# Side-chain replacements in a minibinder for a bacterial phosphatase

The target was a low molecular weight phosphatase family protein from Oscillospiraceae.

Target sequence: MKKVLFVCTGNTCRSPMAEVIFNSIAEEKGLDWRAESAGFAAVGDRPASQNAIQAVAEIGLDLSTHKTRFLPSVDLNEYALFVGLTEEHAEILKSMGIPAQFVRVLYRAPNVDDKYDLRMDIVDPYGGDLNAYRKCRDDIVGAIKVLITTL

Starting binder: QHFKFSFDKLSEKKLEIFKEKLEKLKEENKKNLKNFKELYQEAVELFQEFMKKLEKSGGDDDEEEDEEEEELRDAFMEMFMEFLISIYKERQ

Backbone model:
Amino acid sequence: MKKVLFVCTGNTCRSPMAEVIFNSIAEEKGLDWRAESAGFAAVGDRPASQNAIQAVAEIGLDLSTHKTRFLPSVDLNEYALFVGLTEEHAEILKSMGIPAQFVRVLYRAPNVDDKYDLRMDIVDPYGGDLNAYRKCRDDIVGAIKVLITTL
Amino acid sequence: QHFKFSFDKLSEKKLEIFKEKLEKLKEENKKNLKNFKELYQEAVELFQEFMKKLEKSGGDDDEEEDEEEEELRDAFMEMFMEFLISIYKERQ
């Protein structure tokens, strides 16, 4: 069983959604991979955002038991891959000493009609309404489907 | 740029002290006195200290924060993240 760590700032919005979406798709496809998540500033064992919980619940996933994980408290040796939700997250992970070959960015999936290699971060839904979280959820679903093809 | 948030005076003082301590670490980074890992570890300890103080001010409430407490936590988290980005970029 290989593990991937999704990392964002607070571990209440993007990275918890990525975790539960990855685990759902990985199980469906019979992959020997599982996800966990953490945040650079995620002190206090807090729940995921209510909008994040609601957004993934609408696609049949349960984030209601999520507790934030503070990245400094994580044993990095447990993971085969680290995925930042933004380029800046990934650059900080590499600055911490994680070799670049084990660090990736969760980019938004290319549009079907887009022939250009446009790499775009998934937009942070924090401070937005439920629709912002639904958009973010859908972007994460697409990004994870792409990520899984490379594993 | 400045924000016109109406935090109470004690909360604003805590934010200013945290900011001052982070600025000291940024100066050490500019002088190349510590590596990224050392600066990160010191900033983590500092951040945890201030976040713990927020929890104690909550008392024995039934897990519900008011909007001001949530905004204050967010402000500390934003300052911490901006610090990490700043020292990473300075070392590029």

All structures and effects described here came from computational prediction, and none was measured.

## 1. K14L and I85L

The first candidate replaced binder K14, which had no lasting target contact, and I85, which rested against target E88. Predicted affinity fell sharply relative to the starting design, the initial incumbent. The binder could no longer be placed reliably, so no contact explained the loss.

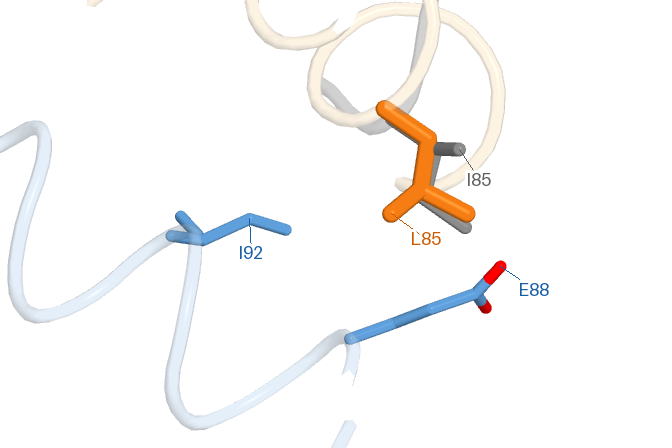
I85L beside target E88 and I92, with the old side chain gray, the new one orange and target residues blue. The close-ups each come from a single predicted structure, whose polar contacts are dashed; the text goes by what most predictions agree on, which may be fewer bonds.

## 2. R73I and M81H

Binder R73 lay against target R46 despite their shared positive charge, while M81 touched target T9 and F40. The predicted effect of replacing both was strongly negative, and the pose became uncertain. Any relief of repulsion may have been outweighed by putting polar histidine beside an aromatic ring.

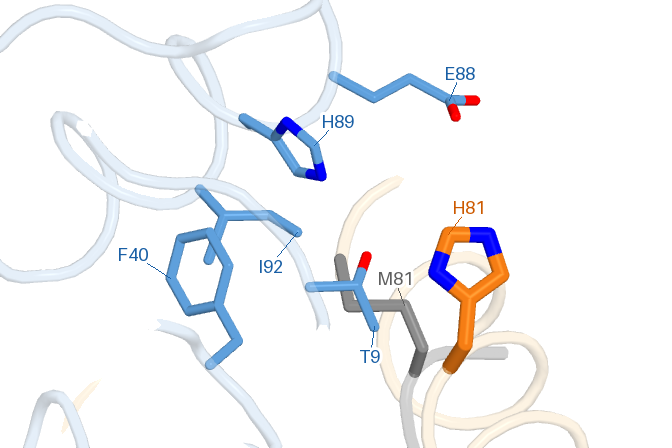
M81H overlaid on the incumbent's pose, near target T9, F40 and H89.

## 3. R73Y and F80V

Here binder R73, the neighbor of target R46, changed along with F80, which contacted target A41. Predicted affinity dropped steeply. Y73 hydrogen-bonded to the backbone of target V43, and V80 still reached A41, but binder F47 and Q48 lost target F70. New contacts apparently failed to compensate for looser packing along helix 2.

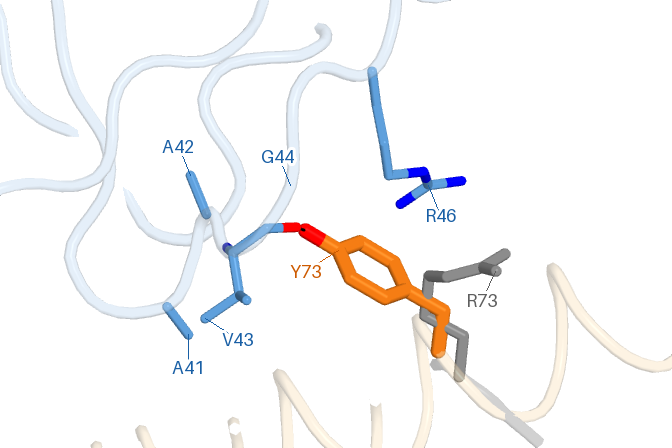
R73Y beside target V43, G44 and R46.

## 4. Y40H, E71K and R73I

Binder Y40 sat against target P72 and M96, E71 had no regular partner, and R73 adjoined target R46. Replacing them was predicted to impair binding severely. No dependable arrangement emerged, leaving the responsible replacement unidentified.

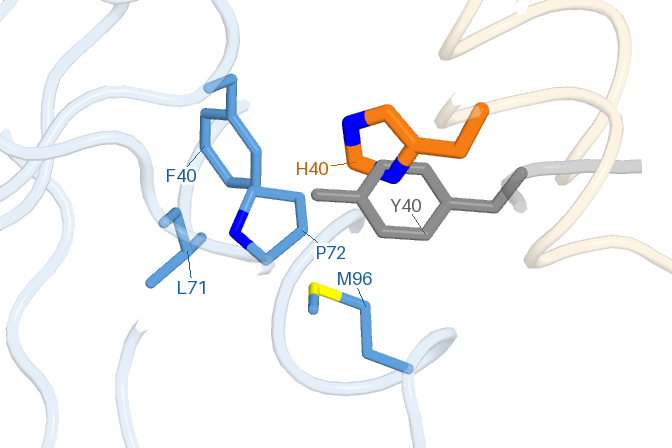
Y40H near target F40, P72 and M96.

## 5. M77E, F80M and M81H

These replacements lay on binder helix 3, where M77 and F80 met target A41 and M81 met target T9 and F40. The predicted effect was negative. The binder adopted a different pose, with E77 hydrogen-bonded to target S73 and the G44 backbone, M80 against F70, and H81 bonded to the A41 backbone. Remodelling so much of this nonpolar face at once probably undermined the original fit.

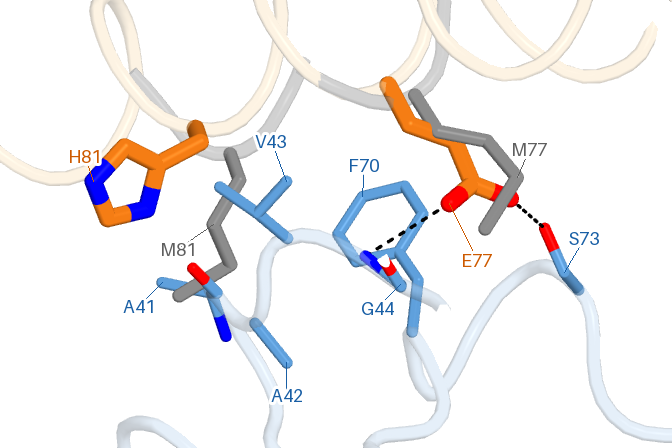
M81H and M77E near target A41, G44 and S73, with the old binder overlaid on the new pose.

## 6. L33M and I85L

Binder L33 occupied a loop with no persistent target contact, and I85 leaned on target E88. Predicted affinity fell. M33 remained unengaged and L85 additionally reached target I92, but binder F47 lost target V43 and L84 lost target F40. Even exchanges between similar hydrophobic residues seemed able to unsettle packing elsewhere.

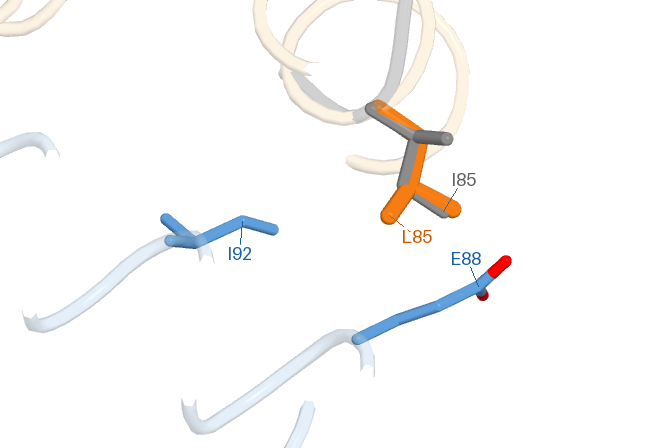
I85L alongside target E88 and I92.

## 7. M77E and I85L

This candidate altered binder M77, next to target A41, and I85, next to target E88. The predicted effect was heavily negative, with no trustworthy pose. I85L had now appeared in several losing candidates, suggesting a preference for isoleucine, although it was never tested alone.

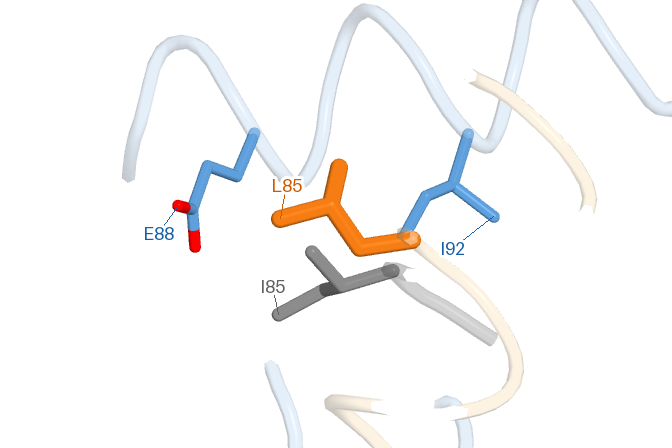
I85L with target E88 and I92.

## 8. M77W, M81L and L84V

Binder M77 touched target A41, M81 touched target T9 and F40, and L84 also met F40. Their replacement was predicted to impair binding greatly, and the complex was left unresolved. All the new side chains were hydrophobic, so shape may have been the difficulty: tryptophan added bulk while valine shortened the reach.

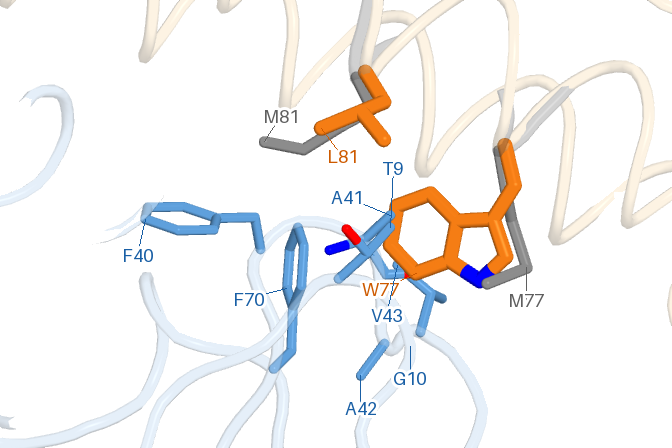
M77W and M81L overlaid on the incumbent's pose, near target T9, F40 and A41.

## 9. F36Y and M81F

Binder F36 lay across target S95 and M96, and M81 against target T9 and F40. With these replacements, predicted affinity declined. Y36 traded M96 for I92, and F81 extended to target H89 and I92, while binder D74 lost its packing against target Y126. The rigid ring at 81 may have fitted less well than flexible methionine, despite its wider reach.

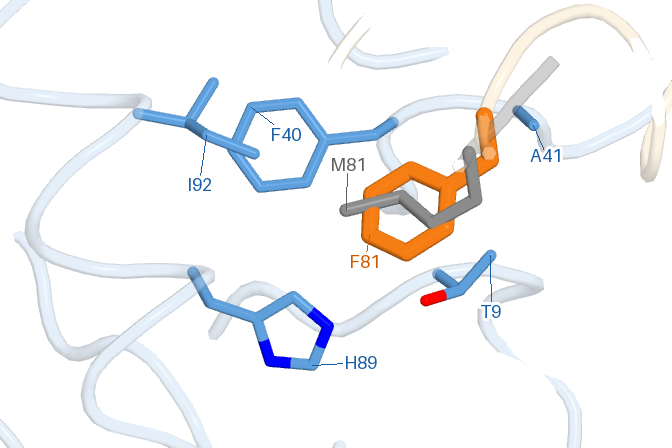
M81F among target T9, F40, H89 and I92.

## 10. F47S, M51E and R73M

Binder F47 covered target A41, V43 and F70, M51 touched V43, and R73 bordered target R46. The predicted effect was markedly negative. No convincing pose was found, plausibly because small, polar serine and charged glutamate deprived V43 of its hydrophobic cover.

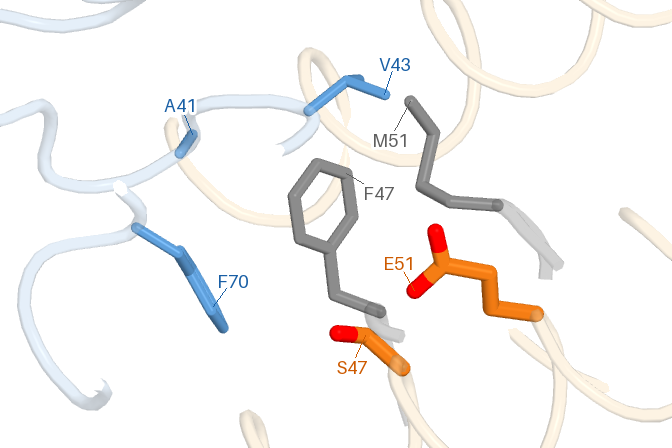
F47S and M51E near target A41, V43 and F70.

## 11. F36I, F80H and Q92R

Binder F36 contacted target S95 and M96, F80 contacted target A41, and Q92 had no stable partner. Predicted affinity fell a long way, and the binder's placement became doubtful. Giving up both phenylalanines may have removed too much nonpolar surface.

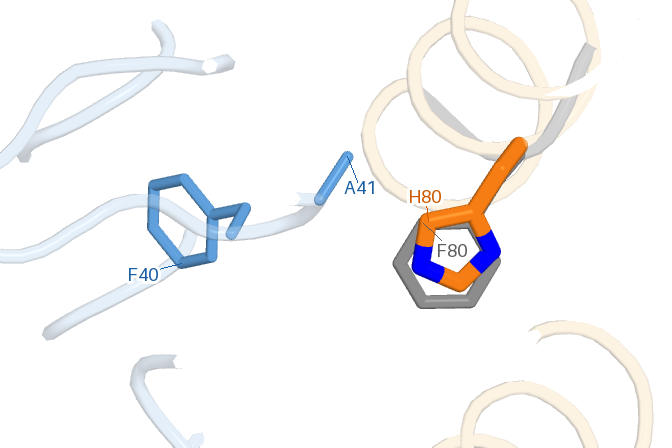
F80H overlaid on the incumbent's pose, beside target F40 and A41.

## 12. Y40H, D74H and M77E

Binder Y40 touched target P72 and M96, D74 hydrogen-bonded to target Y126, and M77 rested on target A41. The combination was predicted to improve binding, and this candidate became the incumbent.

H40 retained M96, and H74 lay against Y126 without the hydrogen bond, while binder E71 gained one to that tyrosine. E77 kept A41 and formed a salt bridge with target R46. Glutamate could plausibly serve both, its methylenes meeting the alanine and its carboxylate the arginine. Yet Y40H and M77E had each appeared in losing candidates, so the gain could be credited only to the set.

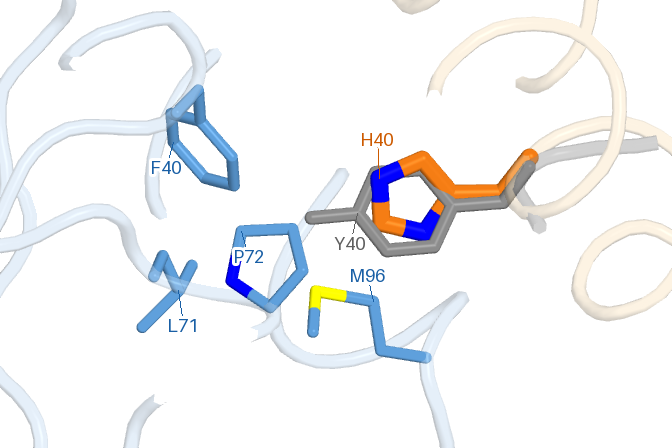
Y40H beside target F40, P72 and M96.

## 13. E70D, K89R and Q92N

In the new incumbent, binder E70 grazed target Y126, K89 formed a salt bridge with target E88, and Q92 brushed target E91. The predicted effect was negative. R89 preserved its bridge, D70 gained one with target R46, and N92 disengaged. Binder M81 lost target I92 and L84 lost target F40, so the added ion pair perhaps did not repay the lost packing.

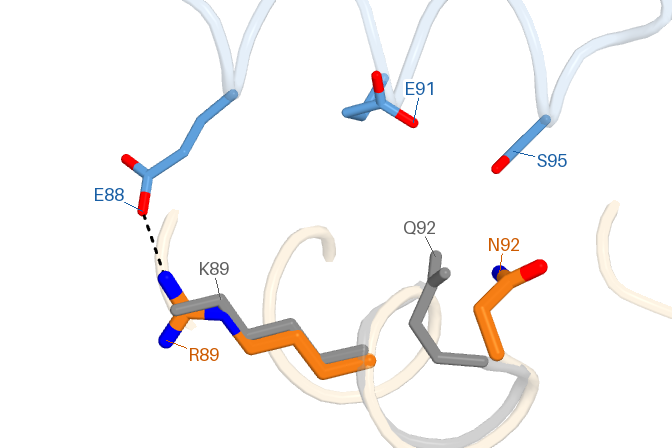
K89R and Q92N near target E88, E91 and S95.

## 14. E77N, L84I and Y88F

Binder E77 touched target A41 and paired with R46, L84 met target F40 and I92, and Y88 lay along target E91 and I92. Predicted affinity plunged, and no reliable pose remained. Losing the charge at 77, the leucine's shape or the tyrosine's hydroxyl could each have contributed.

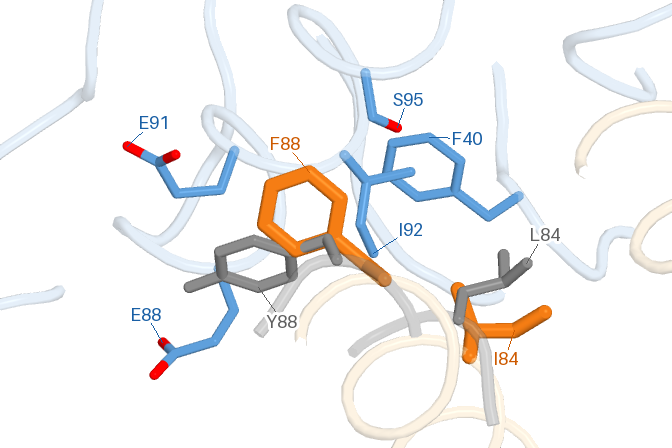
Y88F and L84I near target F40, E91 and I92.

## 15. F36Y and M81H

Binder F36 adjoined target S95 and M96, while M81 nestled among target T9, F40 and I92. This pair was predicted to impair binding substantially. In an altered pose, Y36 had no lasting contact, and H81 hydrogen-bonded to target T9 and E88 but left F40. Polar bonds appeared to be a poor substitute for the original packing.

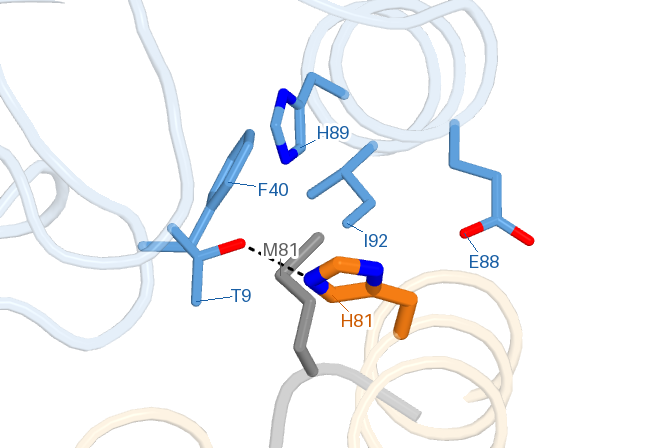
M81H among target T9, F40, E88 and I92.

## 16. H40T, R73T and L84F

Binder H40 touched target M96, R73 flanked target R46, and L84 met target F40 and I92. The predicted effect was strongly negative, with the binding geometry undetermined. The threonines may have been too short, or phenylalanine too bulky for its site.

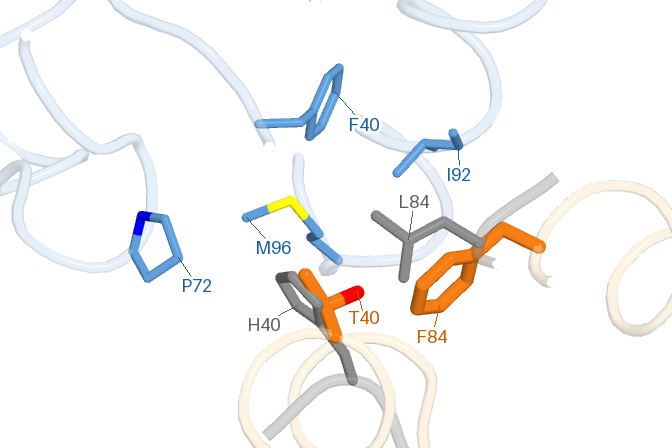
H40T and L84F overlaid on the incumbent's pose, near target F40, I92 and M96.

## 17. F47L and E78M

Binder F47 contacted target A41 and V43, while E78 sat near the likewise negative target D124. Predicted affinity rose, and the candidate replaced the incumbent.

L47 kept both contacts, M78 had no steady partner, and binder Q48 reached target V43, although several contacts elsewhere lapsed, including E71's hydrogen bond. Leucine, unlike the earlier serine, preserved a hydrophobic surface, and methionine probably relieved repulsion from D124. Their contributions were not separated.

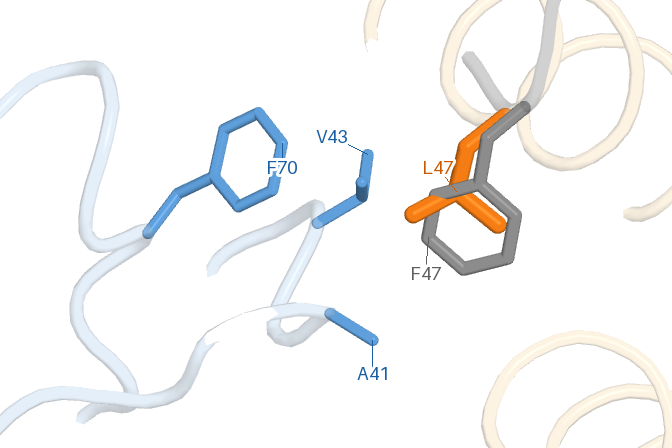
F47L beside target A41, V43 and F70.

## What the predictions favored

The best design carried Y40H, F47L, D74H, M77E and E78M. It was predicted to bind far better than the starting design, with a confidently modelled interface.

Final binder: QHFKFSFDKLSEKKLEIFKEKLEKLKEENKKNLKNFKELHQEAVELLQEFMKKLEKSGGDDDEEEDEEEEELRHAFEMMFMEFLISIYKERQ

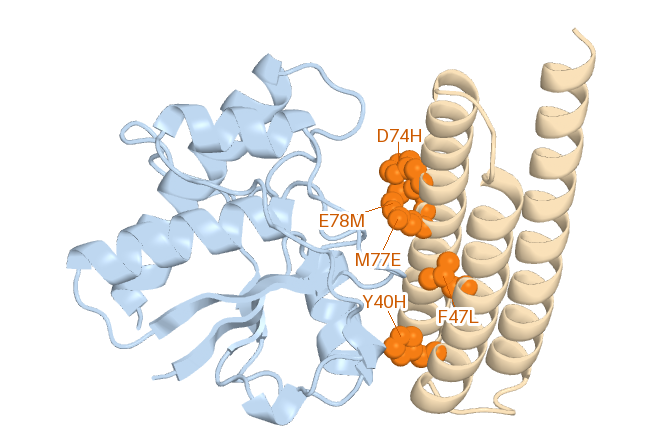
The final complex, with the target pale blue, the binder pale orange and the replaced side chains as orange spheres.

The predictions favored a largely hydrophobic face over target F40, A41, V43 and F70, supplied by binder V44, L47, M51, F80 and M81, with Q48 alongside. Binder F36 and H40 covered target M96, L84 and Y88 met target I92, and I85 and the positive K89 engaged target E88. Every candidate that changed binder F36, F80, M81, L84 or I85 fared worse, though none isolated a single replacement.

Near target R46 and Y126, the favored set was binder R73, H74 and E77, with an uncharged residue at 78. E77's salt bridge was not evident in the final model, and no candidate that removed R73 succeeded, despite its apparent charge conflict. Above all, the predictions argued against polar replacements at binder 47, 51, 80 and 81, and against gaining hydrogen bonds or ion pairs at the expense of well-fitted nonpolar packing.